# Refining a minibinder against an archaeal HTH domain-containing protein

Target, an HTH domain-containing protein from Archaea: MNKFEERIDQIELTLEVLLRLIAKSPSSAIANFVQEGLTGRKRDVLSLISKDVNTQDALSKKLDVSGSAVRKYIAECNMAFREFLSMEKSEVELITSPGRGEGWKPTMIGKIILSIKESEQA

Starting binder: MSSSRKIKQAVKPVLKKLLDIASDDDGIKKKARMIEFKVENGYDIEELAEELRELLEELREIRRRNDDDDDEEEE

Predicted starting complex, target first:
């Protein structure tokens, strides 16, 4: 697959995710997912990442857990999101690793979910 | 309400990426710019969803035409 096709594939996937989020937006489903699906350690990890505490070492220290536990919590966030959207593709992520030593970062979609999480009080 | 607004604002970066890499296909660029305009002018999320669905189908159709030409040599 060439570079142009990879970019188109990513745009198509993102549009599909947005359409599924839009379909859920007339109800409380997104707010309920944020409040009830992203709780406990998932909520803690997401809150820290949104504040740029995002390396495995920094997260391990702040949460007082192992590095493997950090990876587990992030995988659980992504899995919960895929289950919420009824999508199986592993490219559907709230949080991604952009490369060696760069720490965890929210995806474009992850930024939307984090923004909704912060404004659910409104 | 606030979820709808946040989702609508995420549409613009996706459209900008598409405009950056789109071919000279006037239909795709024109539709993307129209959707961008509607987001900026507060159109409701259900109308935007219909427009986005149409854009997605146009992208998939272009892919199918290119694949058919390459694989089956039909055109």
């Amino acid at each position: 697959m060439n570079k142009f096709e990879e970019r188109i594939d990513q745009i198509e996937l993102t549009l599909e995710v947005l359409l599924r989020l839009i379909a859920k937006s007339p109800s409380s489903a997104i707010a309920n997912f944020v409040q009830e699906g992203l709780t406990g350690r998932k909520r803690d990890v997401l809150s820290l990442i949104s504040k740029d505490v995002n390396t495995q070492d920094a997260l391990s220290k702040k949460l007082d857990v192992s590095g493997s536990a950090v990876r587990k919590y992030i995988a659980e966030c992504n899995m919960a999101f895929r289950e919420f959207l009824s999508m199986e593709k592993s490219e559907v992520e709230l949080i991604t690793s952009p490369g060696r030593g760069e720490g965890w970062k929210p995806t474009m979609i992850g930024k939307i979910i984090l923004s909704i999480k912060e404004s659910e009080q409104a | 309400m606030s979820s709808s607004r946040k989702i609508k604002q995420a549409v613009k970066p996706v459209l900008k990426k598409l405009l950056d890499i789109a071919s000279d296909d006037d239909g795709i660029k024109k539709k993307a710019r129209m959707i961008e305009f509607k987001v900026e002018n507060g159109y409701d999320i259900e109308e935007l969803a219909e427009e986005l669905r149409e854009l997605l189908e146009e992208l998939r159709e272009i892919r199918r035409r290119n694949d058919d030409d390459d694989d089956e040599e039909e055109e």

All structures and binding outcomes here are computed predictions, not measurements.

## Lys6His

Q: Does Lys6His reduce the binder's predicted affinity for the target?

A: No, predicted affinity rises, and this candidate becomes the baseline. Like lysine, the binder's first-helix His6 hydrogen-bonds to target Ser115 and packs against Ser115 and Ile116, so its own contacts leave the gain unexplained. Elsewhere, binder Ser3 reaches target Ile30, and binder Arg63 reaches target Ile8.

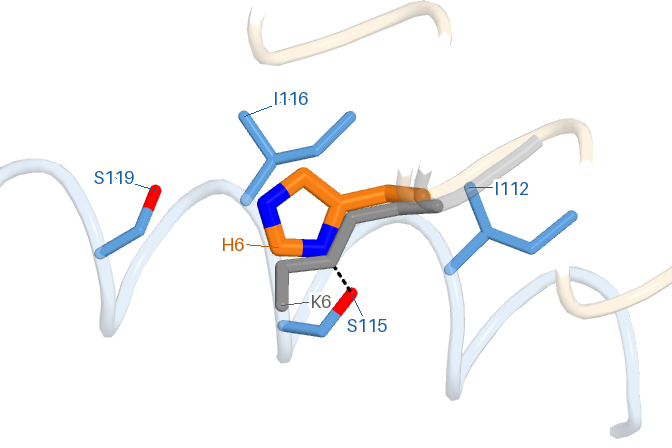
Lys6His beside target Ser115 and Ile116, with the old side chain gray, the new one orange and target residues blue. Here and below, any dashes link polar atoms that lie close in one sampled model; some don't hold up in repeat predictions, and the text doesn't count them.

## Leu18Lys/Ile21Leu

Q: Is Leu18Lys/Ile21Leu predicted to be beneficial, detrimental or neutral?

A: Strongly detrimental in the model, and the pose shifts. Binder Leu18 rests on target Ile11, which lysine only grazes. Binder Ile21 spans target Phe4, Arg7, Ile8 and Ile11, while leucine keeps only Arg7. Lost hydrophobic packing is the likely cost, though either replacement could be responsible.

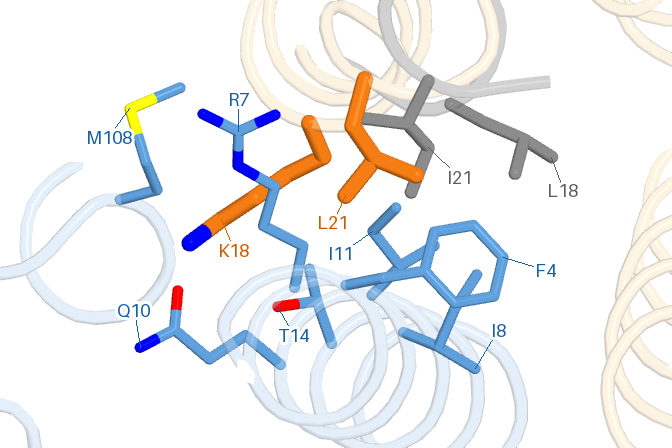
Leu18Lys/Ile21Leu with target Phe4, Arg7, Ile8 and Ile11.

## Arg63Gln

Q: What consequence does Arg63Gln have for modelled binding?

A: Modelled binding becomes much weaker, with no reliable pose. Arg63, in the binder's third helix, forms salt bridges with target Asp9 and Glu12. Uncharged glutamine cannot, suggesting that this acidic patch needs a positive partner.

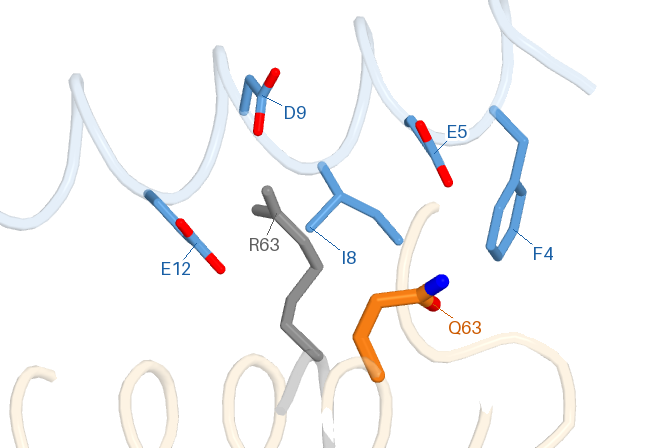
Arg63Gln overlaid on the baseline pose, near target Asp9 and Glu12.

## Arg53Trp/Leu56Phe

Q: Is Arg53Trp/Leu56Phe expected to enhance affinity, reduce it or leave it alone?

A: The prediction is affinity-reducing. Binder Trp53 keeps arginine's contact with target Leu19, and Phe56 extends leucine's reach from target Glu12 and Leu15 to Glu16 and Leu19. But binder Ala49 and Leu52 lose target Ile22 and Leu19, respectively, perhaps because the rings hold the helices apart.

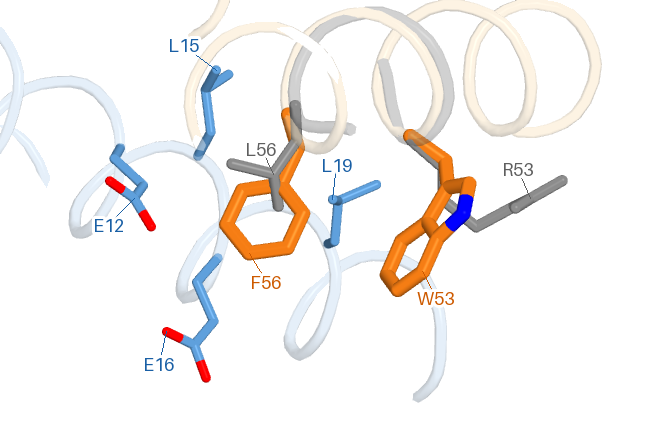
Arg53Trp/Leu56Phe with target Glu12, Leu15, Glu16 and Leu19.

## Leu55Glu

Q: Does Leu55Glu lower the computed affinity?

A: Yes, computed affinity falls sharply, and no dependable pose emerges. Binder Leu55 only brushes target Leu15, so direct contact explains little. A charge here may disturb the binder's core or the greasy interface beside it.

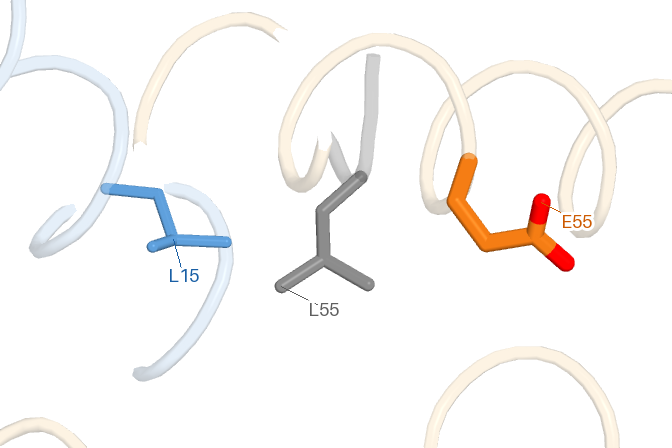
Leu55Glu overlaid on the baseline pose, near target Leu15.

## Ile7Met/Leu56Phe

Q: Which label fits Ile7Met/Leu56Phe: beneficial, detrimental or neutral?

A: Detrimental, by prediction. Binder Met7 retains isoleucine's packing against target Leu21 and Ile22. Phe56 again spreads onto target Leu19 while binder Leu52 loses it, and binder Arg60's salt bridge to target Glu16 breaks. The recurrence points to phenylalanine's bulk, although it is never tested alone.

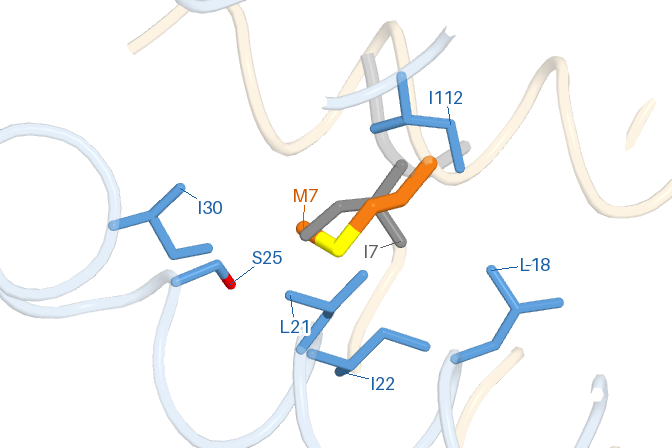
Ile7Met with target Leu21 and Ile22.

## Ile7Met/Leu55Gln

Q: What does Ile7Met/Leu55Gln do to predicted binding?

A: Predicted binding becomes far weaker, and the binder cannot be placed reliably. Since binder Met7 allows a pose in the previous candidate, suspicion falls on Gln55. Even uncharged polarity may be unwelcome beside target Leu15.

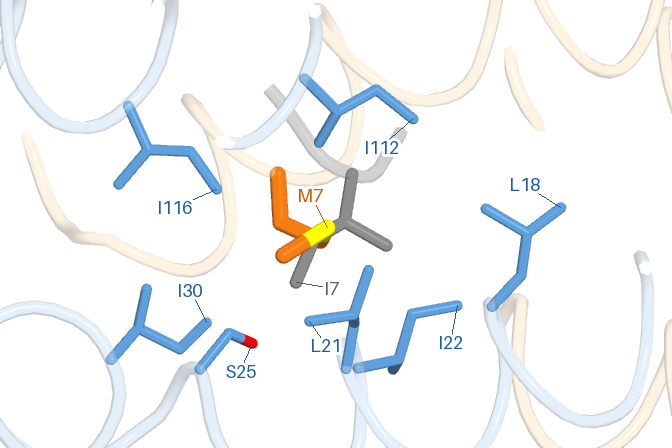
Ile7Met near target Leu18, Leu21 and Ile22.

## Lys30Arg

Q: How would you categorise Lys30Arg: affinity-enhancing, affinity-reducing or affinity-neutral?

A: Affinity-neutral in the model, so the baseline stays. This position in the binder's second helix makes no lasting target contact with either side chain, and the positive charge is conserved.

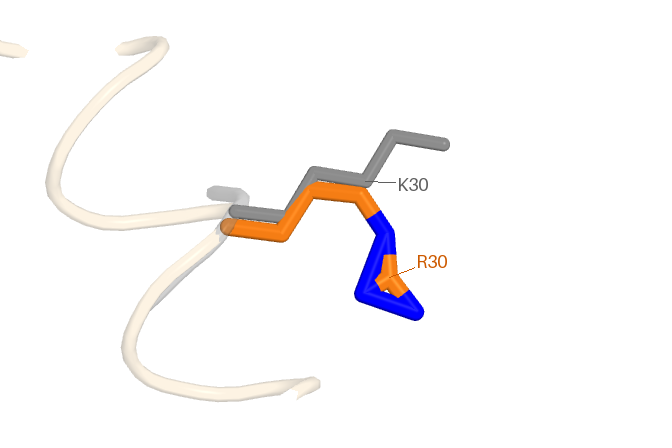
Lys30Arg, with no target residue close enough to draw.

## Val14Met/Arg63His

Q: Does Val14Met/Arg63His reduce the expected affinity?

A: Yes, expected affinity drops steeply, and the pose moves. Binder Met14 keeps valine's contacts with target Thr14 and Leu15 but trades Met108 for Ile11. Binder His63 touches target Phe4 and forfeits the salt bridges to Asp9 and Glu12. That echoes Arg63Gln, though methionine may contribute.

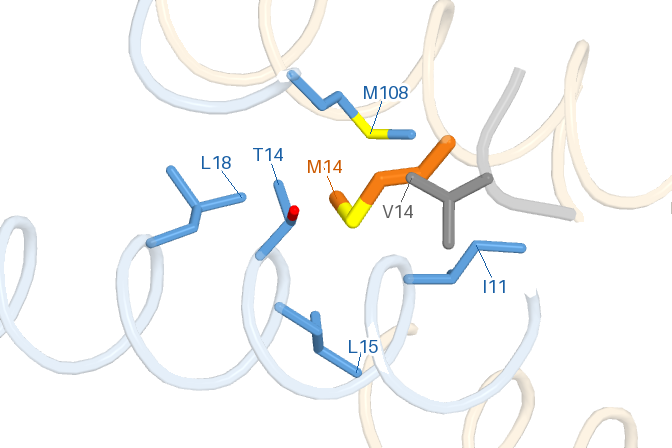
Val14Met with target Ile11, Thr14, Leu15 and Met108.

## Ser4Arg

Q: Choose one label for Ser4Arg: beneficial, detrimental or neutral.

A: Predicted neutral, and it is not kept. Binder Ser4 hardly reaches target Ser25, whereas arginine packs against it and forms a hydrogen bond. Binder His6 loses its hydrogen bond to target Ser115, possibly cancelling the gain.

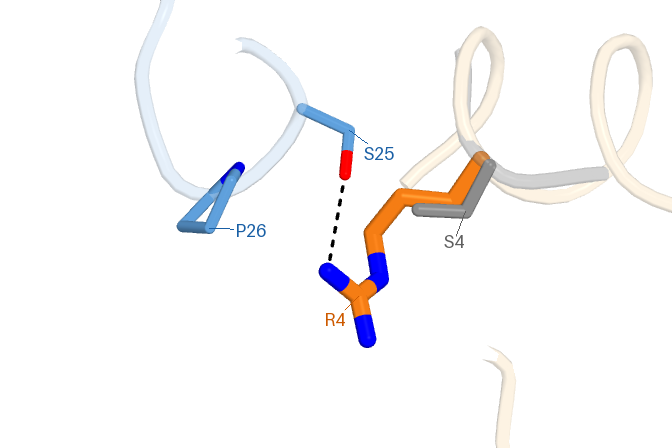
Ser4Arg with target Ser25 and Pro26.

## Asp20Gln

Q: What consequence does Asp20Gln have for computed binding?

A: Essentially none is computed, and the baseline stands. Binder Asp20 forms a salt bridge with target Arg7, which glutamine merely skims. This charge pair appears dispensable, unlike those of binder Arg63.

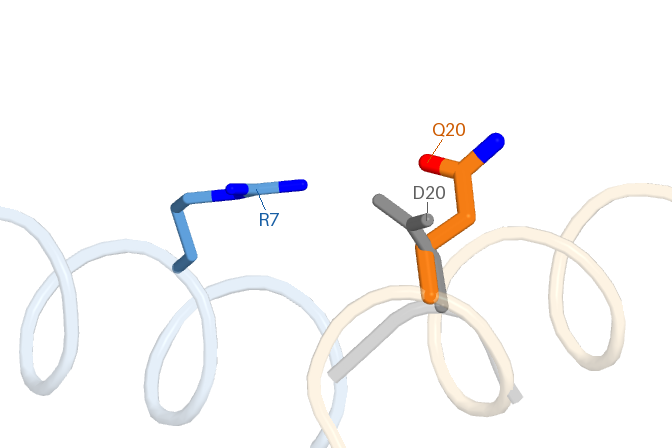
Asp20Gln beside target Arg7.

## Met1Thr/Glu46Ala

Q: Categorise Met1Thr/Glu46Ala: affinity-enhancing, affinity-reducing or affinity-neutral.

A: Affinity-neutral by prediction, so neither is retained. Binder Thr1 adds a hydrogen bond to the backbone of target Ser25, and binder position 46 has no persistent contact either way. A bond from a presumably flexible terminus may be worth little.

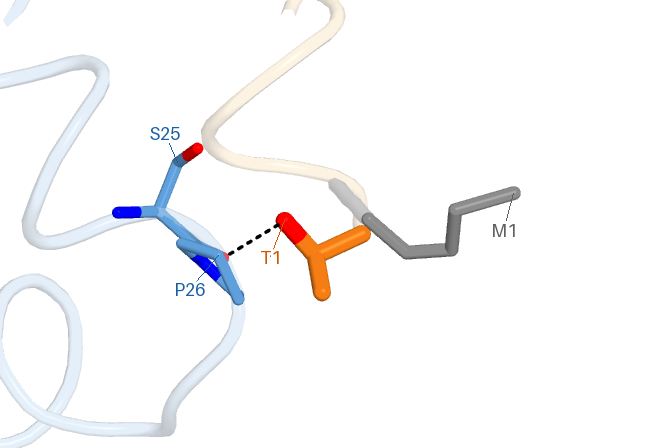
Met1Thr near target Ser25 and Pro26.

## Lys17Leu/Arg53Ala

Q: Does Lys17Leu/Arg53Ala reduce the modelled affinity?

A: No, modelled affinity seems steady, and the baseline remains. Binder Leu17 packs against target Ile11 and Met108, as lysine does, and Ala53 still touches target Leu19. Neither positive charge appears essential.

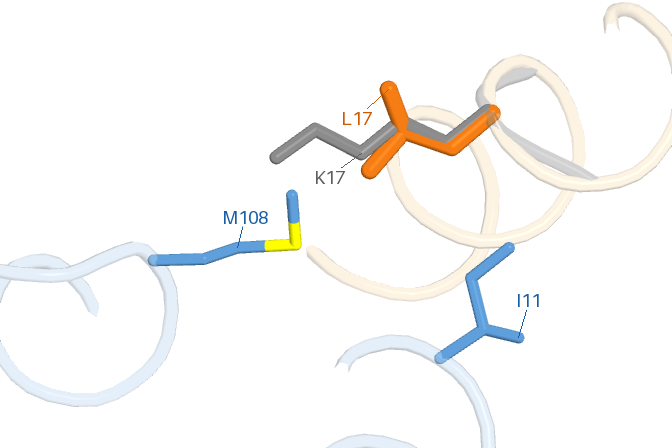
Lys17Leu with target Ile11 and Met108.

## Ala10Thr/Glu46Asp

Q: Is Ala10Thr/Glu46Asp beneficial, detrimental or neutral?

A: The model finds it detrimental. Binder Ala10 meets target Ile112, and threonine adds Leu18 and Met108. Binder position 46 still makes no stable contact. A branched, polar side chain may crowd this hydrophobic spot, although aspartate could also weaken the binder's helix.

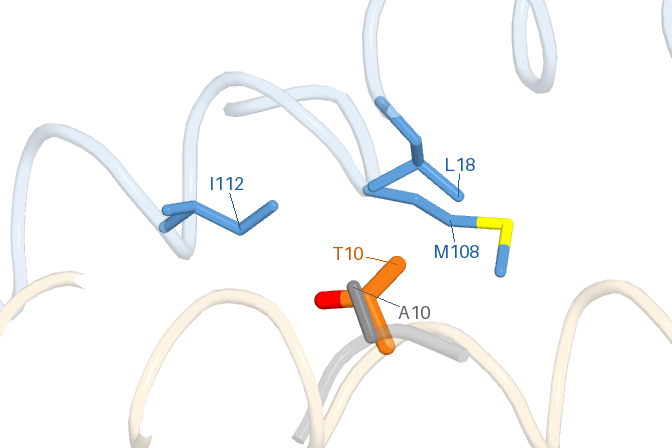
Ala10Thr with target Leu18, Met108 and Ile112.

## Ser3Ile/Asp67Arg

Q: How does Ser3Ile/Asp67Arg affect predicted binding?

A: Predicted binding becomes stronger, and both replacements enter the baseline. Binder Ile3 extends serine's contact with target Ile30 to Ala31 and Ile116. Arg67 makes no steady contact but removes a negative charge near target Glu5. Binder Arg63 now pairs with target Glu5, and binder Arg60 with target Glu12. Added packing and relieved repulsion may both help.

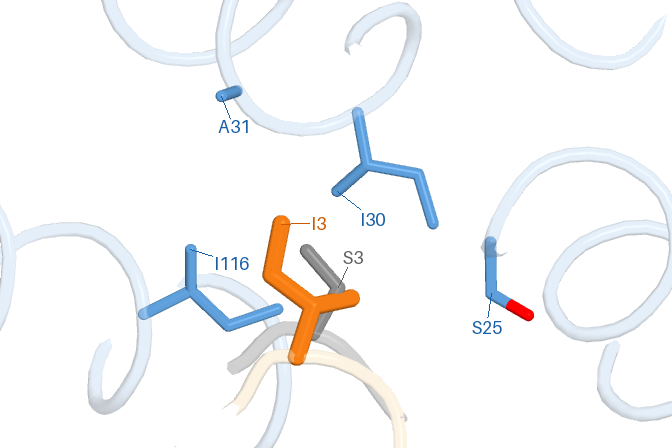
Ser3Ile with target Ile30, Ala31 and Ile116.

## Ala10Gly/Lys17Leu

Q: Is Ala10Gly/Lys17Leu affinity-enhancing, affinity-reducing or affinity-neutral?

A: Affinity-enhancing in the model, and both carry forward. Binder Gly10 only grazes target Leu18 and Ile112, and binder Leu17 keeps target Ile11 but loses Met108. Meanwhile, binder Val11 packs against target Leu18, and binder Leu55 against target Leu15. Glycine may let the helix settle closer, consistent with the threonine result, but its effect is not isolated.

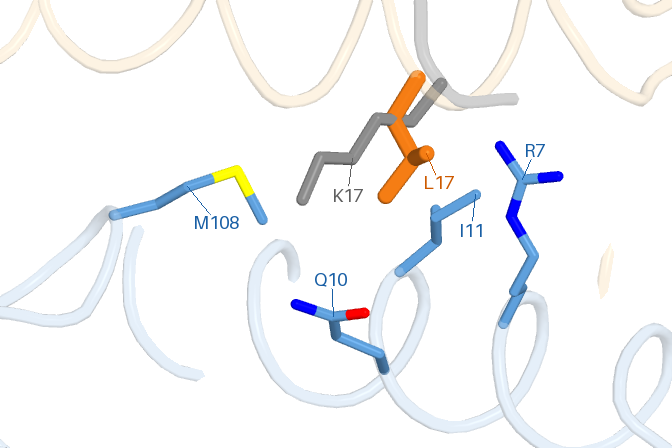
Lys17Leu with target Ile11 and Met108.

## Ile21Val

Q: Does Ile21Val reduce the predicted affinity?

A: No, predicted affinity holds about level, so isoleucine stays. Binder Val21 retains target Phe4 and Arg7 while releasing Ile8 and Ile11. A shorter branched side chain apparently suffices.

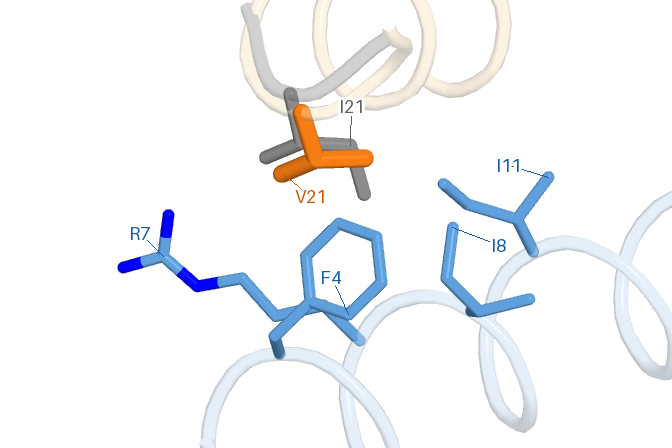
Ile21Val with target Phe4, Arg7, Ile8 and Ile11.

## Leu18Arg/Leu56Glu

Q: Choose a label for Leu18Arg/Leu56Glu: beneficial, detrimental or neutral.

A: Predicted to be severely detrimental, so the baseline stays. Binder Arg18 still touches target Ile11 but brings charge to a hydrophobic contact. Binder Glu56 keeps target Leu15 and loses Glu12 and Glu16, which plausibly repel it. Salt bridges from binder Arg60 to target Glu16 and binder Arg63 to target Glu5 also disappear. Either replacement could be at fault.

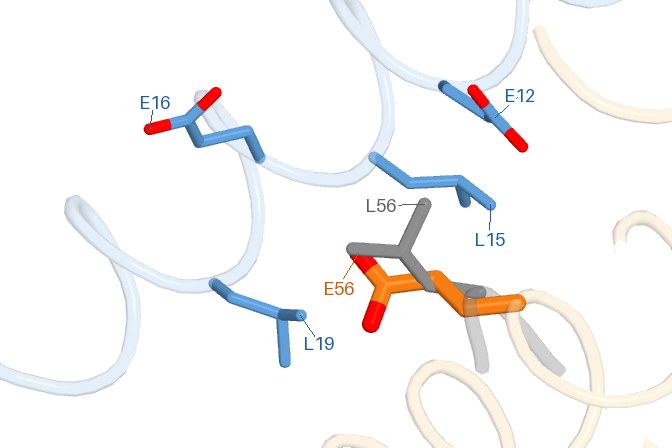
Leu56Glu with target Glu12, Leu15, Glu16 and Leu19.

## What the target wants

The best design carries Ser3Ile/Lys6His/Ala10Gly/Lys17Leu/Asp67Arg. It is predicted to bind far better than the starting binder, with a confidently modelled interface.

Final binder: MSISRHIKQGVKPVLKLLLDIASDDDGIKKKARMIEFKVENGYDIEELAEELRELLEELREIRRRNRDDDDEEEE

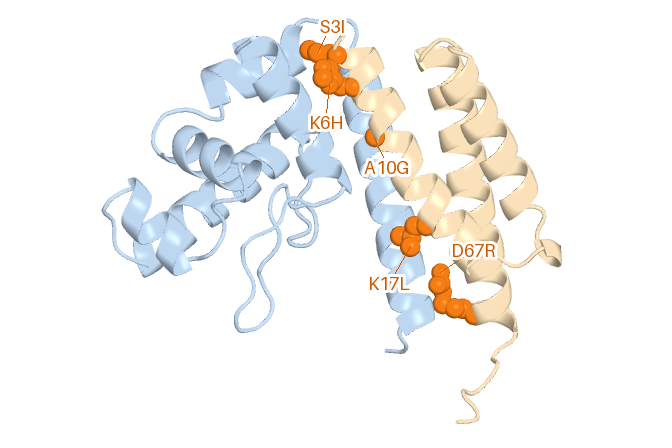
The final complex, with the target pale blue, the binder pale orange and side chains that differ from the start as orange spheres.

The predictions favor hydrophobic side chains along the binder's first and third helices, covering target Ile11, Leu15, Leu18, Leu19 and Ile22. That means keeping leucine at binder positions 18, 55 and 56, and isoleucine or valine at 21. Near the binder's N terminus, they favor histidine at 6 facing target Ser115 and, on evidence from paired replacements, isoleucine at 3 facing target Ile30 and a very small residue at 10.

The target's acidic stretch of Glu5, Asp9, Glu12 and Glu16 suits positive partners, above all binder Arg63, supported by Arg60. The predictions argue against losing Arg63 or introducing polarity at binder position 55. More tentatively, they disfavor charge at 18, an acid or aromatic ring at 56, and an acid at 67. Extra hydrogen bonds to target Ser25 bring no clear predicted benefit.